User: The target is the hydrogenase maturation factor HypA from Streptomycetaceae.

Target sequence: MHELSIALSVVEAVEEFAAGYPGERVEEVRLRVGALAGVEAEALDFSFAVVCEGTALAGARLAIEHVPAVVRCRPCEREFAVRPPLDLRCPACGGGSVECASGRELEIAAVVLGTAEGADEREVAGDVPSP

Starting minibinder: QERFLRYEREKIYRDKNGNIVGIITMKVKGAKRKNGRLFVTYDSIFDIDFDKPIVYVEIYVRRYTIQ

Predicted structure:
Amino acid sequence: MHELSIALSVVEAVEEFAAGYPGERVEEVRLRVGALAGVEAEALDFSFAVVCEGTALAGARLAIEHVPAVVRCRPCEREFAVRPPLDLRCPACGGGSVECASGRELEIAAVVLGTAEGADEREVAGDVPSP
Amino acid sequence: QERFLRYEREKIYRDKNGNIVGIITMKVKGAKRKNGRLFVTYDSIFDIDFDKPIVYVEIYVRRYTIQ
């Protein structure tokens, strides 16, 4: 899986969106990541931090919402939740012939923007930080 | 009043033959100001296989200000 490429794509998309909110900065990006998406959360978190450096997202945090996987047993034709860490055995028949019903999500769920608190409350290059 | 942007973005990844090998979409679903912070929610899809060769990238963006 390509955690760095994912992080690059996320930061690119969020930075372009955030350009429409001058005077605000991205504080947090929330991703939904399915258990079957093939994404290592720690690697994605690290990659996100690295990619954010030198962008408008510098200092932003990544919040990962884990989405549990649901699969369908082909012989039994019934869905079951995949047990951690990734137990695909059907609880009814013990078989492993399954289809993915959900759990491959990789989505930007939310972005949180706030006033640039690290910026001085007084003027910076013509800004007037006043409520 | 806080302004809420209608924002839709589609990025299409193609191989050397022009076949689509990935699509990333992002569409603003809503926005809400809470405790001085703006929370923006999205409908988004990251449907891309980075193991496939990518030669062309196309980006389409629509952006509107909503009162």

All structures and binding effects here are predictions, not measurements. What happens when the binder takes F39W and S44K?

Reply: Both sit in the binder's third strand. Phe39 rests against the target's Val112, while Ser44 touches the target's Ile108 and hydrogen-bonds to its backbone. The pair is predicted to be very harmful. No reliable bound structure emerges; added bulk may crowd this strand, but neither replacement can be singled out.

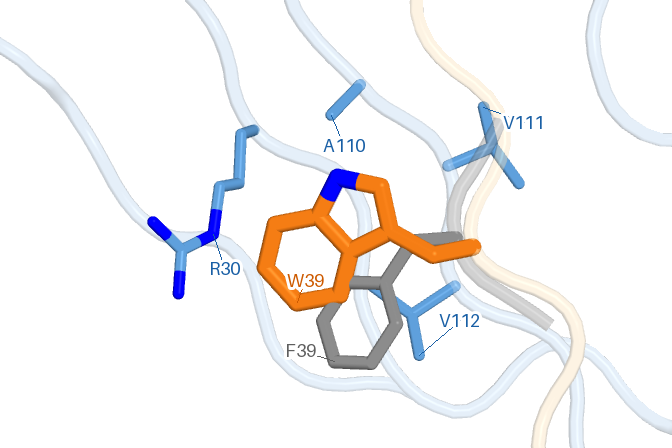
F39W is shown with the old side chain gray, the new one orange, and target residues Arg30, Ala110, Val111 and Val112 blue. These views use one predicted model apiece and draw its polar contacts as dashes; a bond that most other predictions lack is treated as absent in the text.

User: What about F46Y?

Reply: Phe46, further along that strand, contacts the target's Ser9, Val10, Leu106 and Ile108, with a backbone hydrogen bond to Leu106. Predicted binding is far weaker. The mutant cannot be placed with confidence. Tyrosine adds only a hydroxyl, which suggests that this largely hydrophobic site lacks room or a partner for it.

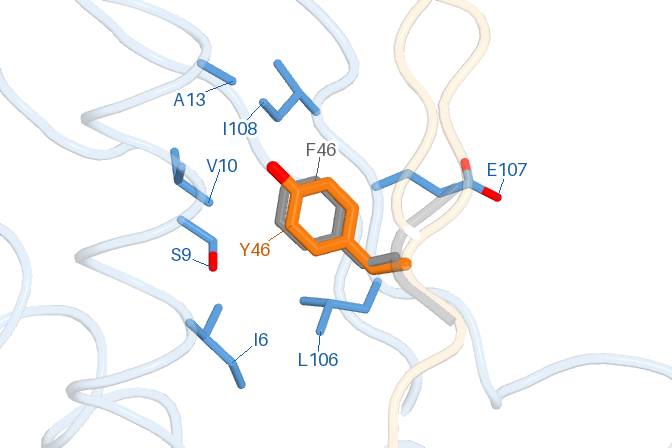
F46Y is shown with target residues Ser9, Val10, Leu106 and Ile108.

User: And R37H with S44M?

Reply: Arg37, in the third strand, forms a salt bridge with the target's Glu27 and touches its Val112; the binder's Ser44 bonds to the target backbone. This mutant is computed to be highly unfavorable. Its bound position is uncertain. Lost charge or crowding at position 44 could be responsible.

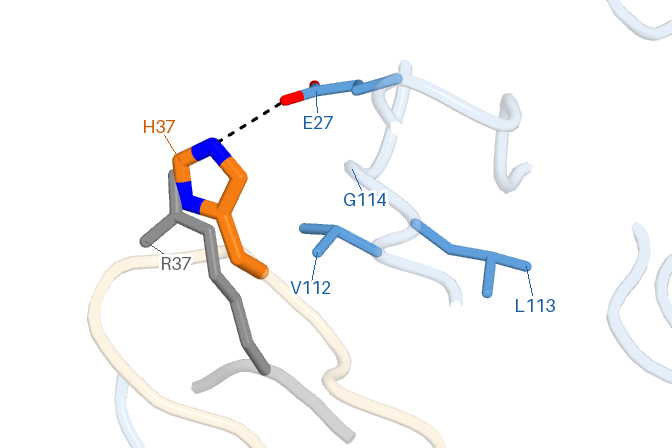
R37H appears beside target residues Glu27 and Val112.

User: How do L5V and V40L fare?

Reply: Leu5, in the first strand, lies against the target's Gly20 and Tyr21. Val40, in the third, touches the target's Phe17 and pairs backbones with its Val111. The mutant is far inferior by the score. With no dependable complex to inspect, a poorer fit at either site is only a guess.

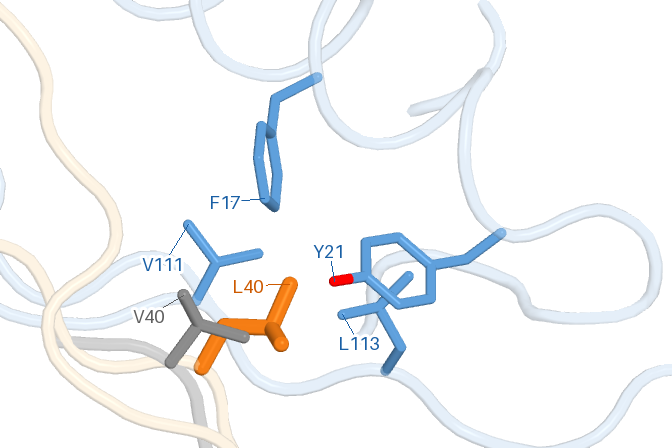
V40L is drawn with target residues Phe17, Tyr21, Val111 and Leu113.

User: What does F46N do?

Reply: The binder's Phe46 ring spans the target's helix at Val10 and strand at Leu106 and Ile108. Predicted binding is greatly reduced. No convincing bound arrangement appears, probably because small, polar asparagine cannot cover that greasy surface.

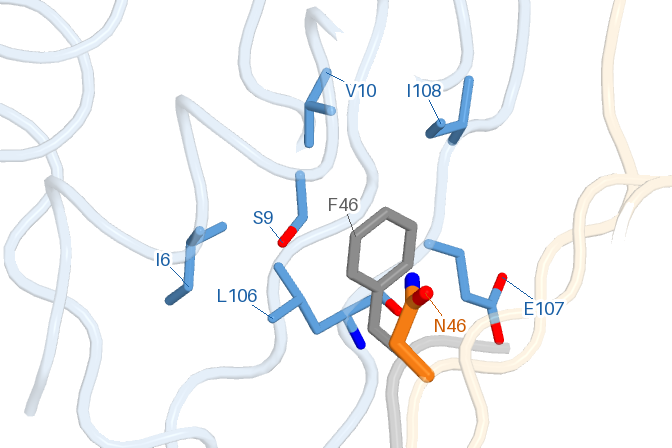
F46N is laid onto the earlier design's pose, near target residues Val10, Leu106 and Ile108.

User: And V40T?

Reply: The binder's Val40 presents a nonpolar side chain to the target's Phe17. The replacement is predicted to be very harmful. The binding mode is unresolved. Threonine keeps valine's shape but trades a methyl for a hydroxyl, so burying a polar group is the likely cost.

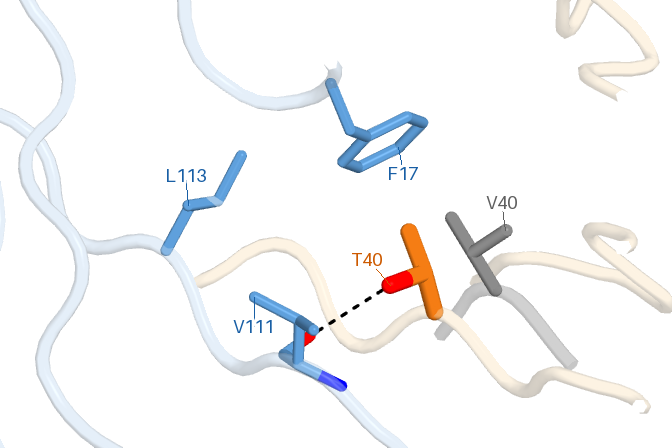
V40T is shown among target residues Phe17, Val111 and Leu113.

User: What about R9N with S44F?

Reply: Arg9, in the first strand, forms salt bridges with the target's Glu12 and Glu16 and touches its Ala13. The binder's Ser44 sits against the target's Ile108. Predicted binding is much weaker, with no trustworthy placement. Lysine, methionine and phenylalanine at position 44 all accompany large losses, hinting at limited space, but each comes with another replacement.

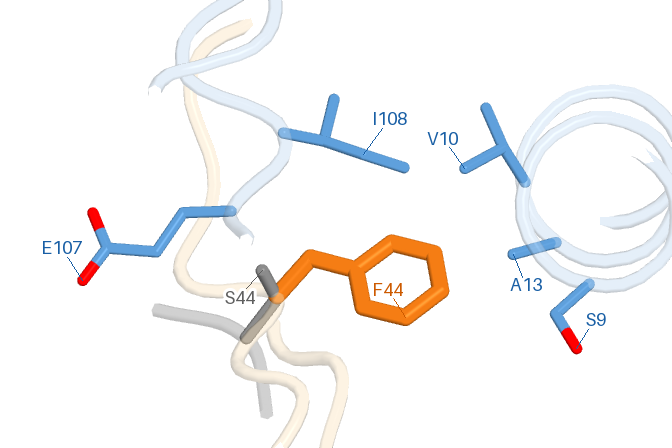
S44F appears with target residues Val10, Glu107 and Ile108.

User: How does R33N fare?

Reply: Arg33, in the second strand, makes a salt bridge with the target's Glu24. The replacement is computed to be unfavorable. Asn33 only grazes the target's Val124. The contacts cannot tell whether the missing bridge or something particular to asparagine is responsible.

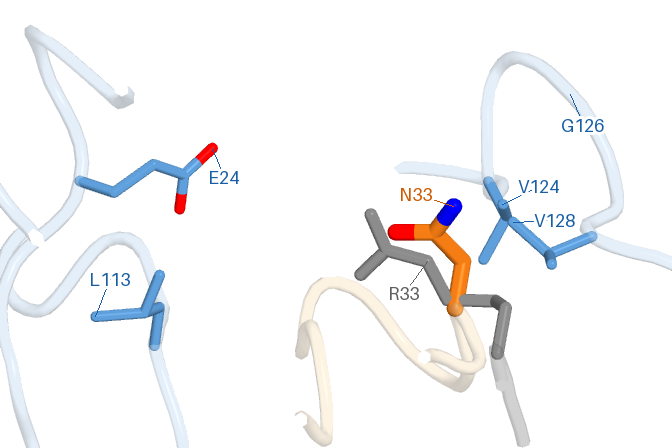
R33N is drawn with target residues Glu24, Leu113 and Val124.

User: And R9Y with R33Y?

Reply: These binder arginines pair with target glutamates, Arg9 with Glu12 and Glu16, and Arg33 with Glu24. Predicted binding is sharply reduced. The complex is too uncertain to read, though removing two positive charges facing acidic residues may contribute.

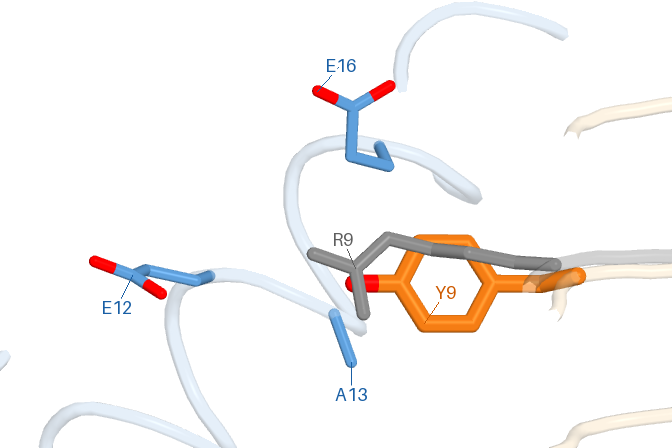
R9Y is shown with target residues Glu12, Ala13 and Glu16.

User: What do K11R and D51Q do?

Reply: Lys11, in the first strand, forms a salt bridge with the target's Glu12, and Asp51, in a binder loop, hydrogen-bonds to the target's His2. The mutant is far inferior by the score, and its placement is unreliable. Arginine keeps the charge, so its different shape or the loss of aspartate may matter.

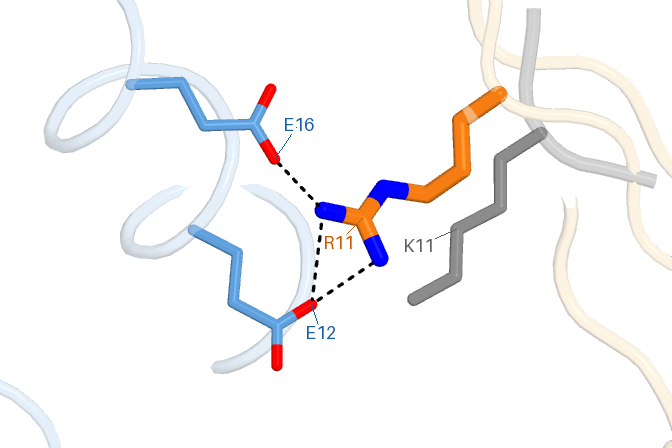
K11R appears near target residues Glu12 and Glu16.

User: What about F39I?

Reply: The binder's Phe39 lies against the target's Val112. Predicted binding is improved, and this mutant replaces the starting design as the current lead. Ile39 touches the same residue, so the contacts do not explain the gain. Beta-branched isoleucine favors strands and may steady the one that pairs with the target.

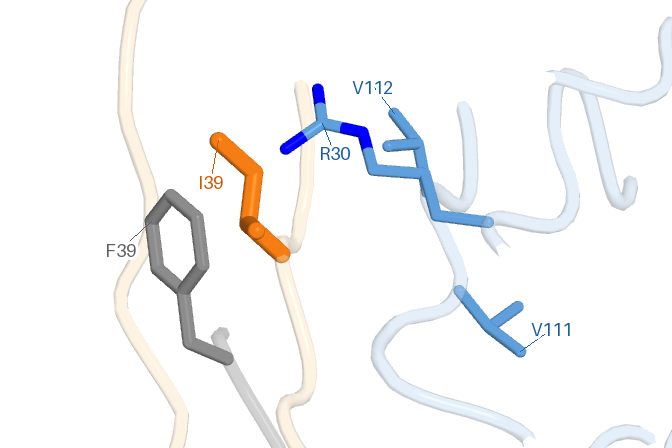
F39I is drawn with target residues Arg30, Val111 and Val112.

User: With F39I carried forward, what does V61T do?

Reply: Val61, in the binder's fourth strand, leans on the target's Glu16. The replacement is computed to be highly unfavorable. Thr61 hardly reaches Glu16, although the binder's Arg9 gains a salt bridge to it. The hydroxyl may disturb nonpolar packing at the interface or within the binder.

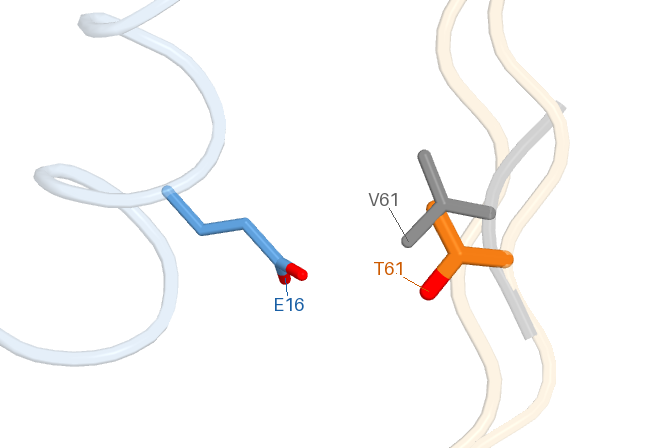
V61T is shown beside the target's Glu16.

User: And R9Y alone?

Reply: In the current lead, Arg9 pairs with the target's Glu12 and touches its Ala13. Predicted binding is weaker. Tyr9 rests on the target's Ala13 and Glu16, and the binder's Tyr7 gains a hydrogen bond to the target's Phe17 backbone. These apparently fail to make up for the lost charge pairing.

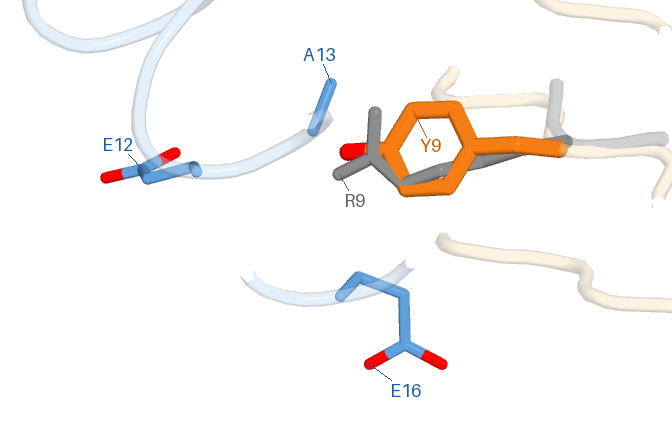
R9Y appears with target residues Glu12, Ala13 and Glu16.

User: How about E2H with R33Y?

Reply: Glu2, in a binder loop, brushes the target's Tyr21 and Val124; Arg33 bridges to the target's Glu24 and touches its Val124. Predicted binding is essentially unchanged, and the current lead stays. Neither new residue holds a lasting target contact, so the Glu24 bridge seems dispensable, unless E2H offsets its loss.

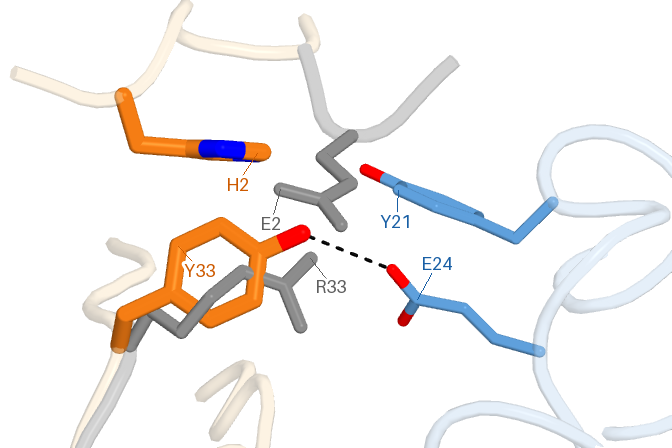
E2H and R33Y are shown near target residues Tyr21 and Glu24, with the old binder laid onto the new pose.

User: What does K11M do?

Reply: The binder's Lys11 pairs with the target's Glu12. This replacement is predicted to be very harmful, leaving no well-defined complex. Methionine is similarly long but neutral, which suggests that lysine's charged tip matters.

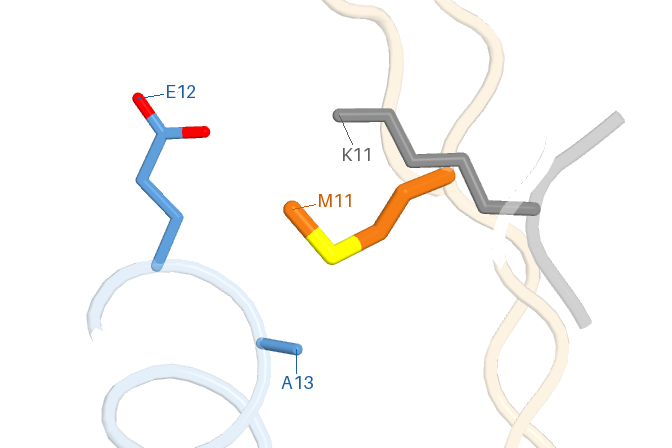
K11M is drawn with target residues Glu12 and Ala13.

User: And F50N?

Reply: Phe50, in a binder loop, covers the target's His2, Ser5 and Ile6. Predicted binding is far weaker. Asn50 touches the target's Met1 instead, and the binder's Asp51 loses its hydrogen bond to His2. The ring probably anchors this loop at the start of the target's helix.

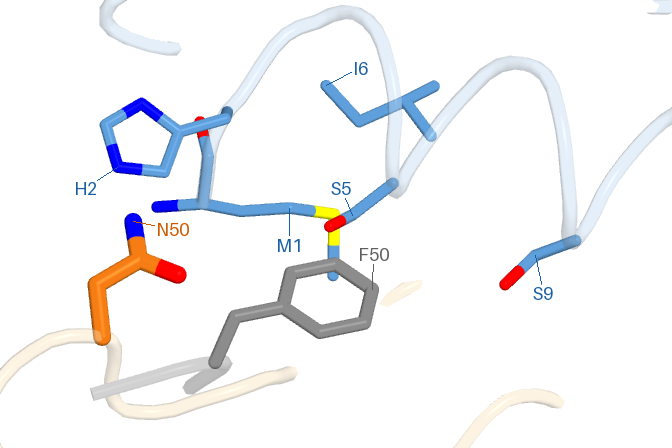
F50N appears with target residues Met1, His2, Ser5 and Ile6.

User: What about F4S with R37Y?

Reply: Phe4, in a binder loop, only skims the target's Tyr21 and Asp127, while Arg37 pairs with the target's Glu27 and touches its Val112. The mutant is computed to be highly unfavorable. The binder shifts, Ser4 has no stable contact, and Tyr37 lies against the target's Glu27, Val112 and Gly114 without a salt bridge. Lost charge is a plausible cause, but F4S may contribute.

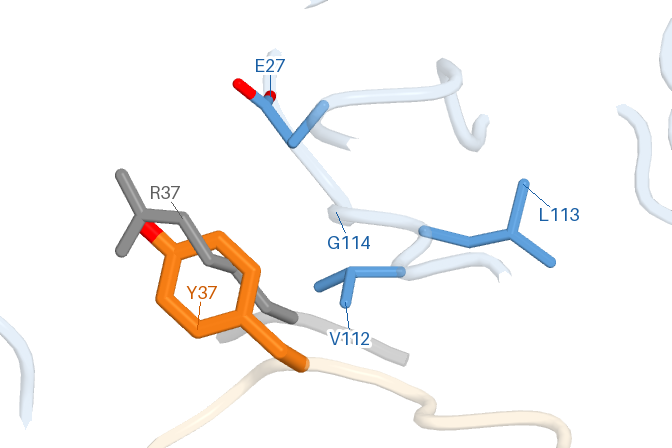
R37Y is shown with target residues Glu27, Val112 and Gly114.

User: How does F46V fare?

Reply: The binder's Phe46 reaches Ser9 and Val10 on the target's helix and Leu106 and Ile108 on its strand. Predicted binding is reduced. Val46 keeps the strand contacts and backbone bond but loses the helix. The binder moves: its Ile24 meets the target's Ser9, its Val28 leaves the target's Phe17, and its Asp51 no longer bonds to the target's His2. Valine seems suitably nonpolar but too short.

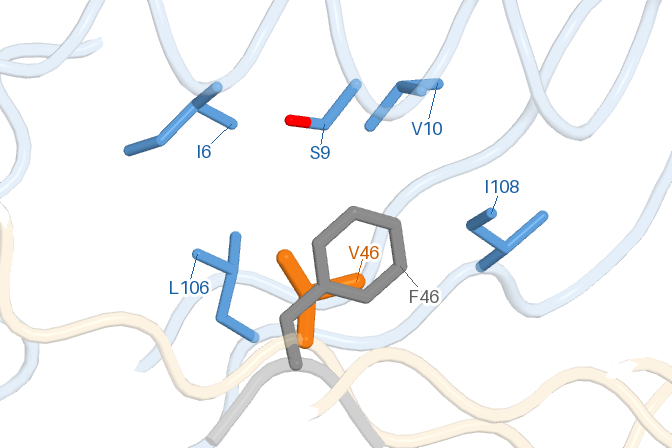
F46V is drawn with target residues Ser9, Val10, Leu106 and Ile108.

User: And Y7F with Y42F?

Reply: Tyr7, in the first strand, touches the target's Glu16 and Phe17 and hydrogen-bonds to Glu16. Tyr42, in the third, contacts the target's Phe17, Ile108, Ala110 and Val111 and pairs backbones with its Ala109. Predicted binding is stronger, making this the current lead. Both phenylalanines keep the packing, and only the hydrogen bond from position 7 disappears. Rings without hydroxyls may be easier to bury around Phe17, though neither replacement can be credited alone.

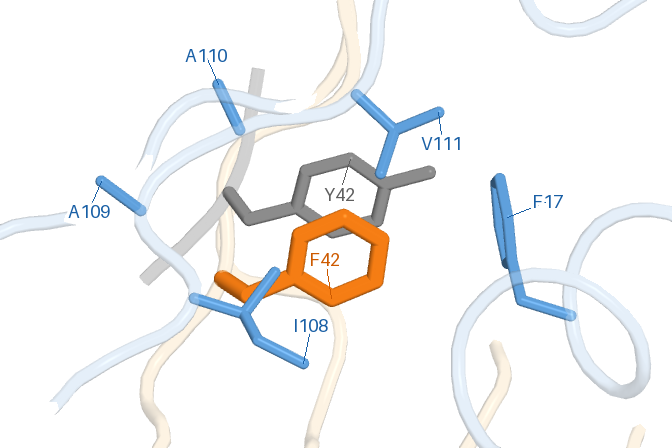
Y42F appears with target residues Phe17, Ile108, Ala110 and Val111.

User: Which design is best overall?

Reply: The one carrying Y7F, F39I and Y42F, which is far superior to the start by the score and has a confidently predicted interface.

Its sequence: QERFLRFEREKIYRDKNGNIVGIITMKVKGAKRKNGRLIVTFDSIFDIDFDKPIVYVEIYVRRYTIQ

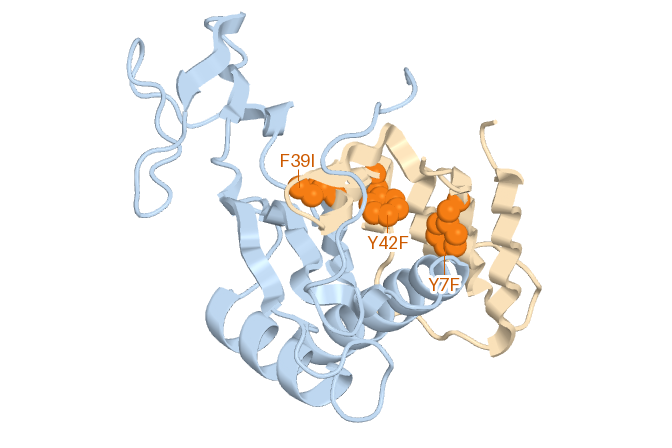
The whole final complex shows the target in pale blue, the binder in pale orange, and side chains differing from the start as orange spheres.

User: What does this target want from a binder?

Reply: The predictions favor a binder strand that pairs with the target's backbone from Leu106 to Leu113, through binder positions 38, 40, 42 and 46. They favor nonpolar side chains around the target's Phe17, with valine at 40 and phenylalanines at 7 and 42 as a pair. Phenylalanine also suits 46 and 50, isoleucine 39, and valine 61. The binder's Arg9 and Lys11 are preferred opposite the target's Glu12, and probably Arg37 opposite its Glu27.

They disfavor polar replacements at 40, 46, 50 and 61, a shorter side chain at 46, neutral residues at 9 and 11, and asparagine at 33. Bulk at 44 also looks risky, though that evidence comes only from double mutants.